Q: The target is an N-acetyltransferase domain-containing protein: MPQVEIRPATPDRFDDAQRALGGGGDGRSCQCQWWTITNADFQRSSTEERRELLRAELQDGLPPALIAYVDGEAAGWVRVGPRTRQVRLQRTKQLVSATQEPWDDESVWAVSCFVVRREHRGAGLTDRLLAAAIDFARSRGARLVEGYPVDPAEGRRKAANELYRGVVSTFERAGFREVARPTPDRAVVALELSA

The starting antibody Fv, numbered sequentially along each chain, is: VH: EVQLVESGGGLVQPGGSLRLSCAASGFISRRYYYTWVRQAPGKGLEWVSVINLLGHIYYADSVKGRFTISRHNSKNTLFLQMNSLRAEDTAVYYCAREKIGYGFSVWGQGTTVTVSS VL: DIQMTQSPSSLSASVGDRVTITCRASQSIDNDLNWYQQKPGKAPKLLIFAALRLRTGAPSRFSGSGSGTDFTLTISSLQPEDFATYYCQQDKSSYPPTFGQGTKLEIK

The predicted pose of the binder on its target:
């Protein structure tokens, strides 16, 4: 059986982070910066500038993500951290109208981006990453974790970058409750964490 | 809590130079936008300069070519080099930081620059 | 540059009054507007961000409204500690983050 290990994205794991992000889709070019900078800054930034932003995040003392390893090889990524560090969330109209949590509350965290290398998809790695993200958020004092998944059951084609949000069923299996549905195919989900 | 402390203000003659410093009690993180905002006596707030999180630098037209902003992450310090000073540059100078869309939530207490003969 | 115009430039009111300060942008800034309170000799303090959102810890008597070009700061029941100058500031274009000229609020 493959051995799965999940670890925080610390500075010494930057190359592993690059490997996890580079396994298909837009992860290599995005560097997981979609939620952390404005659309304007994203559009005027290069891949190298976004890579350096990610490197700086790893060096800031709170890992911005967790990395999944399969048999010692970097295989997956989940962004987990305070909503206040993910500034595009509060600039996204559908999310703004959908949450009652104060946007400047640092105890409110978000799980906003999953990347699983193509060769490791379909093996439940997203469920494992989400479970680890919840434990990480709890260990760091988060009161609540939000997610913003898509619902593919609504029959619309999804671009690959929309699926980075995760899917509703993954969050439901982890105990998240739907708190809003701004469109039929997009939800806001939340999990309250006990002390 | 991050705190910002400005220093380097003083009295200077027109045409002179000053270097303002803004020391952070924590890291000068690339995840924030750092800016200088000034306030002339009895007047409102005026934006002066910013380094954004990508390292891109912008200046107000009134100071372009005369002022230079820089960031020294190893010293947790933001600088404003002010050259060719004019009487209209007389103000309290604040450094501040923000996450865009969240406003400038952290401000220093300001340092006073007086440009006078 | 996006110009920000505040009205009125000064205002006197009594404790308990409802006070309204307006801010107009020269072009649409969506919801990218912040409000600051500044007391004499002190740095500005963020009060409201993103037009509508009260900063955590700010008094609930403060509220923001508006979008696009016209914005309002409201104090529902004025208190003596609300004597200050209030500034709006746009965040739409990222740079320059222009400010309104300020509204000085005096308590009778």

A: All structures and binding effects here are computed, so they are plausible guesses rather than measurements.

Q: Is binding diminished in the heavy-chain Ile100Pro variant?

A: No, it is predicted to be enhanced, and this becomes the running best. Either residue at this CDR-H3 position rests against target Thr38, while heavy-chain Lys99 loses its packing against target Thr84. The contacts don't explain the gain; proline may stiffen the loop in a useful shape.

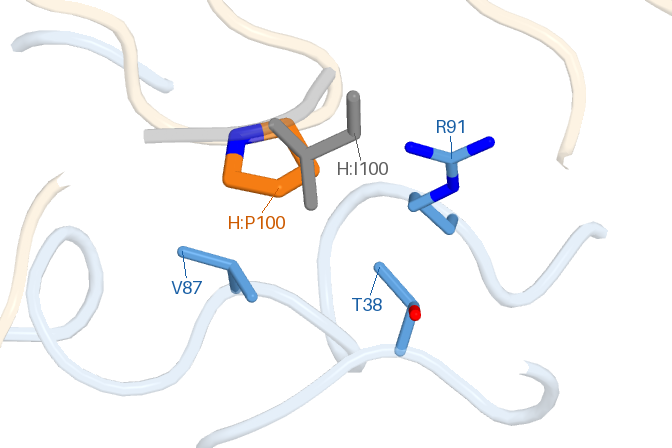
Heavy-chain Ile100Pro, with the old side chain gray, the new one orange, and target Thr38, Val87 and Arg91 blue. Dashes in these pictures mark polar contacts in a single prediction; only those that persist from model to model count as bonds in the text.

Q: If heavy-chain Leu54Arg/Gly101Thr were the only difference from the running best, would binding remain the same?

A: No, it would be expected to decrease. In CDR-H2, Arg54 forms a salt bridge with target Asp41 but gives up leucine's contact with target Glu49. Thr101 hydrogen-bonds to target Gln90, which glycine only grazes, while heavy-chain Pro100 leaves target Thr38. Despite the added polar bonds, neither swap is kept.

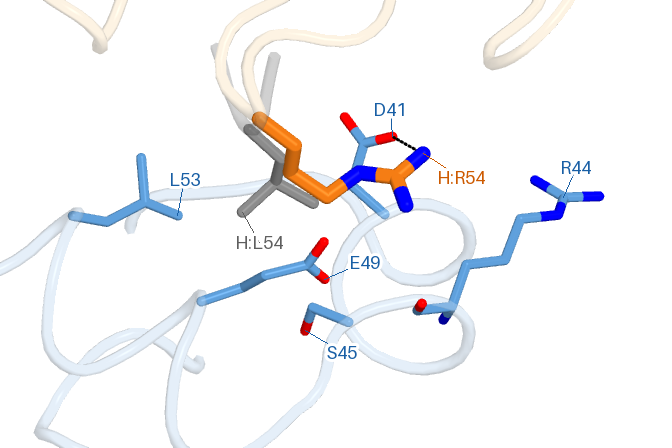
Heavy-chain Leu54Arg near target Asp41, Arg44 and Glu49.

Q: Does the heavy-chain Arg31Leu/Tyr33Arg variant still hold onto the target as well as before?

A: Yes, and even better in the prediction, so both CDR-H1 swaps stay. Where Arg31 touches only target Glu57, leucine also meets target Ala56, Asp60 and Arg85. Arg33 loses tyrosine's hydrogen bond to target Asp41 and finds no steady partner. Broader packing and less positive charge near target Arg85 may help, though neither swap can take sole credit.

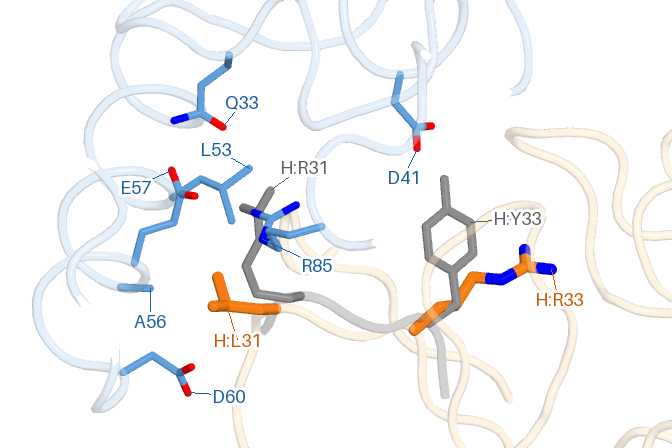
Heavy-chain Arg31Leu/Tyr33Arg near target Asp41, Glu57, Asp60 and Arg85.

Q: Is binding diminished by heavy-chain Phe27Leu with light-chain Arg55Asn?

A: Yes, predicted binding falls sharply, and both are dropped. Phe27 lies against target Asp60, which the smaller leucine hardly reaches, and Asn55 loses arginine's faint contact with target Asp104. Hydrogen bonds from heavy-chain Ser29 and Lys99 to the target also vanish, so the ring may support the neighbouring loops.

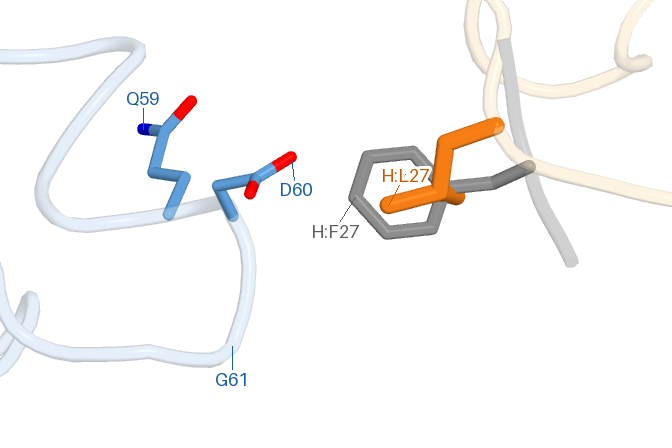
Heavy-chain Phe27Leu near target Gln59, Asp60 and Gly61.

Q: With heavy-chain Leu54Phe alone, would binding remain the same?

A: No, modelled binding would decrease, so leucine stays. The ring keeps leucine's contacts and adds target Leu53, but heavy-chain Tyr58 and Tyr102 lose their hydrogen bonds to target Arg44 and the Trp103 backbone. Extra bulk may shift how the antibody sits.

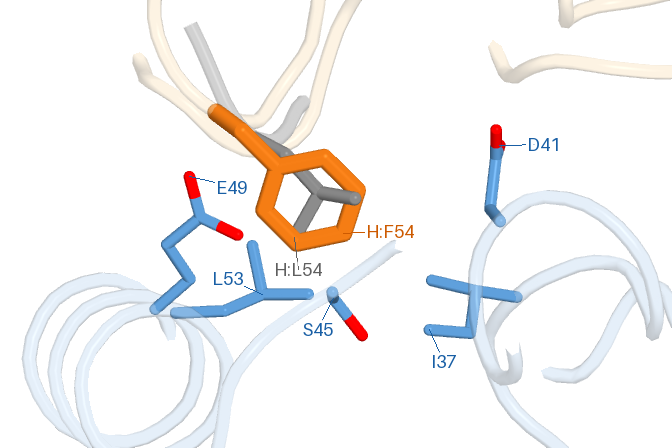
Heavy-chain Leu54Phe near target Asp41, Ser45, Glu49 and Leu53.

Q: Does heavy-chain Leu31Arg/His56Arg/Glu98Val/Tyr102Leu hold on as well as the running best?

A: No, it is predicted to hold on far less well and is set aside. Leu102 loses tyrosine's contacts with target Val87, Gln90 and Trp103. Arg31 finds new hydrogen bonds but leaves target Ala56, Asp60 and Arg85. Arg56 turns a hydrogen bond with target Glu49 into a salt bridge, and position 98 has no steady target contact either way. Losing the broad aromatic surface is one plausible cost.

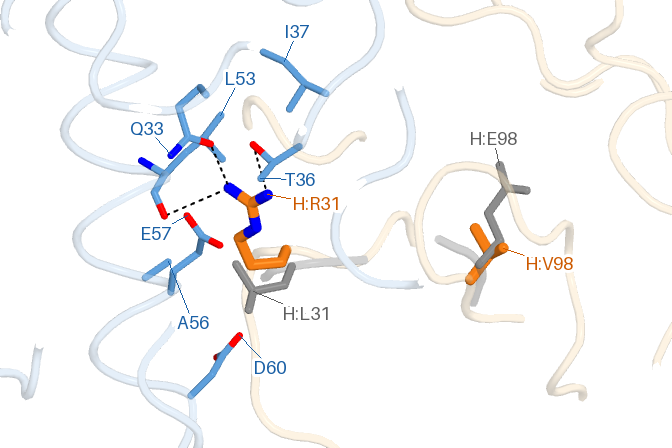
Heavy-chain Leu31Arg/Glu98Val with target Gln33, Thr36, Leu53 and Glu57.

Q: Is binding diminished by heavy-chain Asn52Leu with light-chain Ser94Ala?

A: Yes, greatly, by the prediction, so neither stays. Alanine still touches target Arg44 but lacks serine's hydroxyl for bonding to target Asp41, and Leu52 loses asparagine's slight contact with that aspartate. Heavy-chain His56 and Tyr58 lose hydrogen bonds too, suggesting a disturbed polar network.

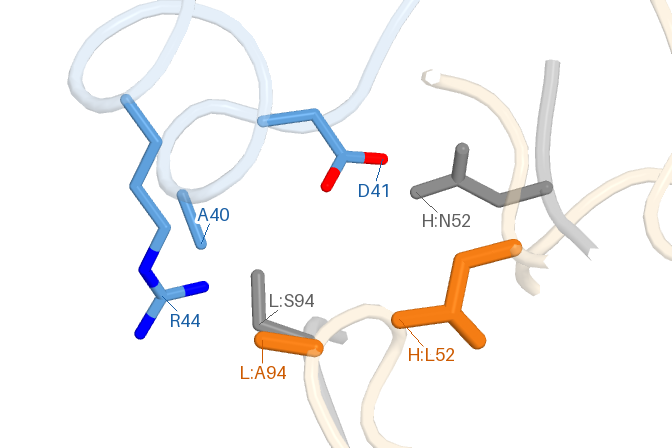
Light-chain Ser94Ala and heavy-chain Asn52Leu near target Ala40, Asp41 and Arg44.

Q: Would binding remain the same with heavy-chain Leu54Ile/Tyr58His and light-chain Asp32Asn/Thr56Ser?

A: No, a large decrease is expected, and all are discarded. Ile54 retains only target Ser45 among leucine's partners, His58 loses the hydrogen bond to target Arg44, and neutral Asn32 gives up the salt bridge to target Arg91. Only Ser56 preserves its bonds, to target Asp104.

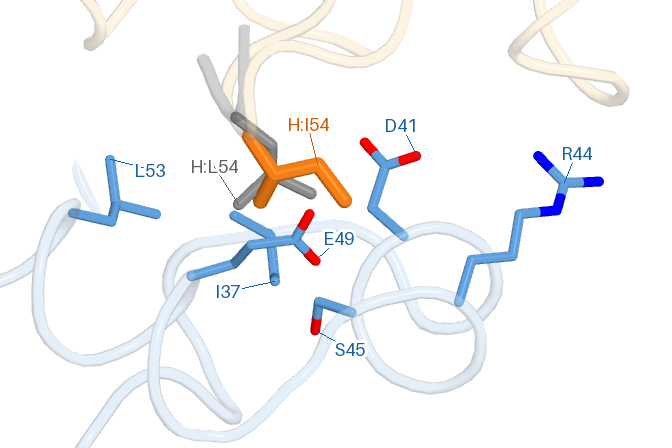
Heavy-chain Leu54Ile near target Asp41, Ser45 and Glu49.

Q: Does the light-chain Arg55Lys variant hold on as well as before?

A: Yes, about as well in the prediction, leaving the running best unchanged. Lysine in CDR-L2 makes a salt bridge with target Asp104, which arginine only brushes. The cost of shedding water may cancel that attraction.

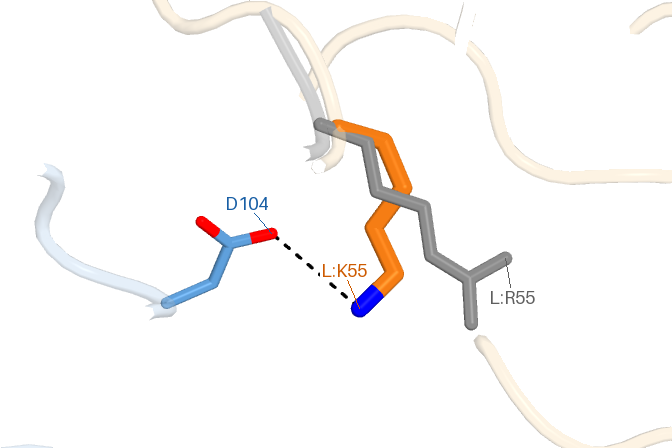
Light-chain Arg55Lys near target Asp104.

Q: Is binding diminished in a step combining heavy-chain Tyr58Phe with light-chain Arg55Lys/Asp91Glu/Ser94Glu?

A: No, computed binding is enhanced, and all four join the running best. In CDR-L3, Glu91 forms a salt bridge with target Arg91 that the shorter aspartate lacks. Glu94 pairs with the same arginine and trades serine's hydrogen bond to target Asp41 for one to target Thr38, though it sits near Asp41's like charge.

Phe58 rests against target Arg44 without tyrosine's hydrogen bond, Lys55 only skims target Asp104, and heavy-chain Arg33 gains a salt bridge to target Asp41. Better charge pairing probably helps, but the credit belongs to the group.

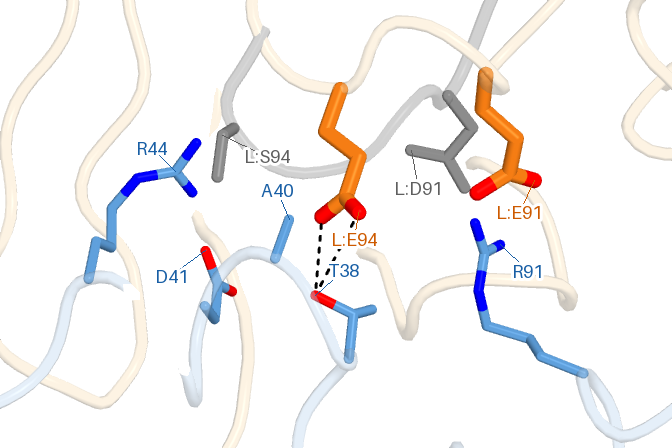
Light-chain Asp91Glu/Ser94Glu near target Thr38, Asp41 and Arg91.

Q: If light-chain Ala50Thr were the only difference, would binding remain the same?

A: Yes, it is predicted to stay about level, so alanine remains. Threonine turns a marginal CDR-L2 contact with target Gln90 into a hydrogen bond, perhaps no better than one with water.

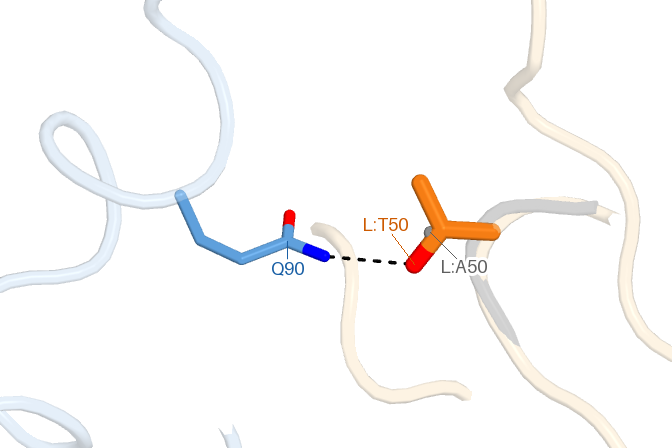
Light-chain Ala50Thr near target Gln90.

Q: Does heavy-chain Leu54Asn/Pro100Ile still hold on as well?

A: No, its modelled hold is far weaker, and it is dropped. Leu54 nestles among target Ile37, Asp41, Ser45, Glu49 and Leu53, whereas asparagine just grazes Glu49. Ile100 loosens proline's packing against target Thr38 and Val87. Lost nonpolar contact at either site could be responsible.

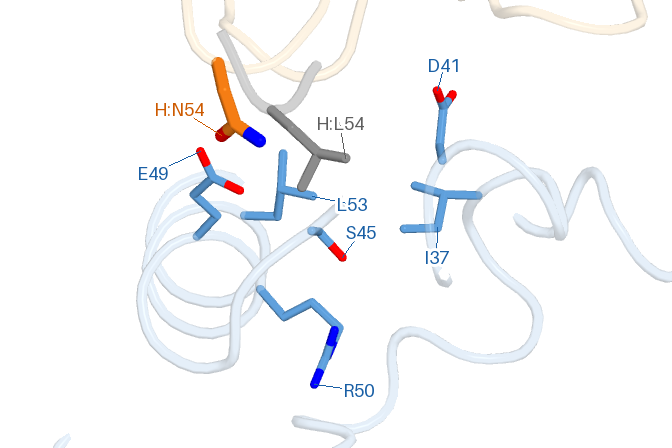
Heavy-chain Leu54Asn near target Ile37, Glu49 and Leu53.

Q: Is binding diminished by heavy-chain Phe58Asp with light-chain Glu91Met/Glu94Gln/Tyr95Gln?

A: Yes, it is predicted to be diminished, so none stays. Replacing the glutamates removes their salt bridges to target Arg91. Gln95 loses tyrosine's contacts with target Asp41 and Arg44, and Asp58 loses the ring's contact with that arginine despite offering the opposite charge.

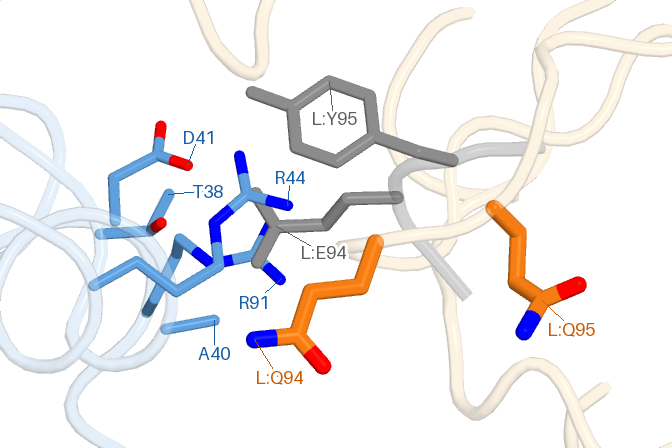
Light-chain Glu94Gln/Tyr95Gln near target Asp41, Arg44 and Arg91.

Q: Would binding remain the same with heavy-chain Ile28Arg/His56Arg?

A: No, it would be expected to decrease, and the running best stands. Position 28 goes from no steady contact to brushing target Asp60. Arg56 forms a salt bridge with target Glu49 but sacrifices histidine's packing and brings positive charge beside target Arg44, which may outweigh the gain.

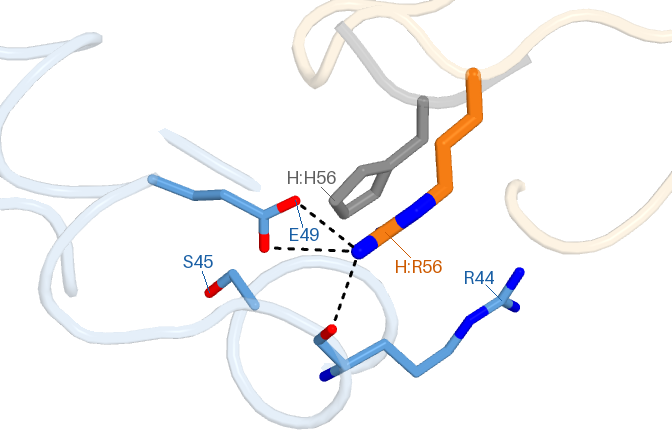
Heavy-chain His56Arg near target Arg44, Ser45 and Glu49.

Q: Does heavy-chain Leu31Asp/Gly101Trp hold on as well as before?

A: No, less well in the prediction, so neither is kept. Asp31 pairs with target Arg85 but loses most of leucine's packing and approaches the negative target Asp60. Trp101 reaches target Thr38, Val87, Arg88 and Arg91, much more than glycine does. Charge repulsion or loop strain could explain the decline.

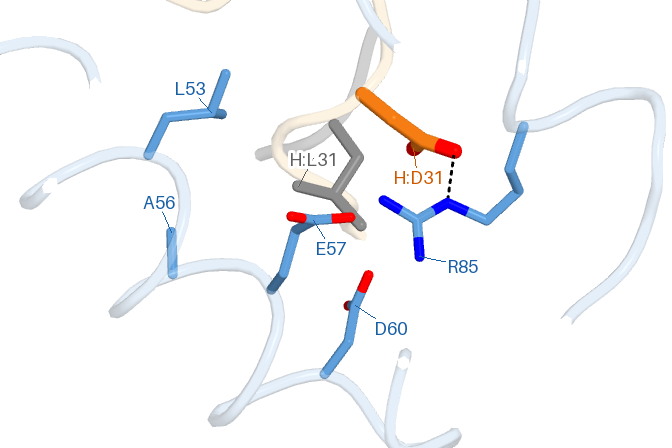
Heavy-chain Leu31Asp near target Glu57, Asp60 and Arg85.

Q: Is binding diminished in the heavy-chain Leu54Phe/Tyr102Leu variant?

A: Yes, computed binding is diminished, and both are dropped. Phe54 adds contact with target Arg50, but neighbouring heavy-chain His56 loses packing, again suggesting crowding. Leu102 gives up tyrosine's contact with target Gln90 and its hydrogen bond to the target Trp103 backbone.

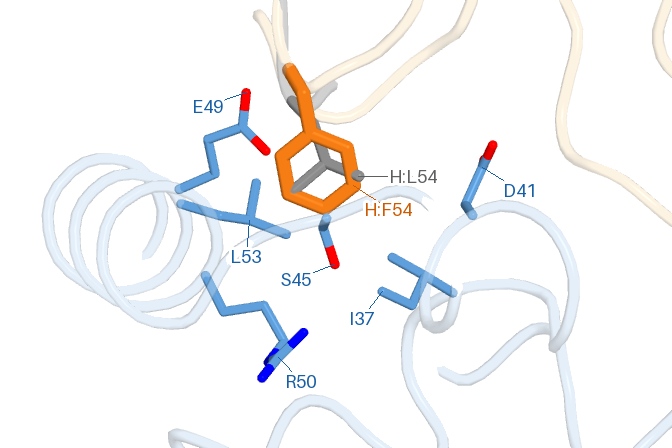
Heavy-chain Leu54Phe near target Ile37, Glu49, Arg50 and Leu53.

Q: Which design is best overall?

A: The one carrying heavy-chain Arg31Leu/Tyr33Arg/Tyr58Phe/Ile100Pro and light-chain Arg55Lys/Asp91Glu/Ser94Glu. It is predicted to bind far better than the start, with a confidently modelled interface: VH: EVQLVESGGGLVQPGGSLRLSCAASGFISRLYRYTWVRQAPGKGLEWVSVINLLGHIFYADSVKGRFTISRHNSKNTLFLQMNSLRAEDTAVYYCAREKPGYGFSVWGQGTTVTVSS VL: DIQMTQSPSSLSASVGDRVTITCRASQSIDNDLNWYQQKPGKAPKLLIFAALRLKTGAPSRFSGSGSGTDFTLTISSLQPEDFATYYCQQEKSEYPPTFGQGTKLEIK

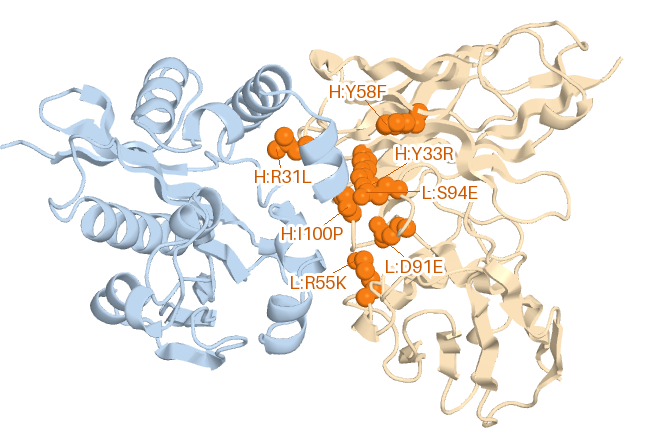
The whole complex, with the target pale blue, the antibody pale orange and the changed side chains as orange spheres.

Q: What does this target want from a binder?

A: On the heavy chain, the predictions favor leucines at 31 and 54 against the target's helical surface, histidine at 56 between target Arg44 and Glu49, and arginine at 33 facing target Asp41. In CDR-H3, they favor Lys99 bonding to target Thr84, Pro100 against target Thr38, and Tyr102 spanning target Gln90 and Trp103.

On the light chain, they favor acidic side chains at 32, 91 and 94 around target Arg91, tyrosine at 95 by target Asp41, and a hydroxyl at 56 for target Asp104. Many of these preferences rest on contacts or grouped swaps.

They disfavor phenylalanine at heavy-chain 54, and combinations that put charge at heavy-chain 31, put arginine at heavy-chain 56, or replace heavy-chain Phe27, Leu54 or Tyr102. An extra hydrogen bond or salt bridge alone need not improve predicted binding.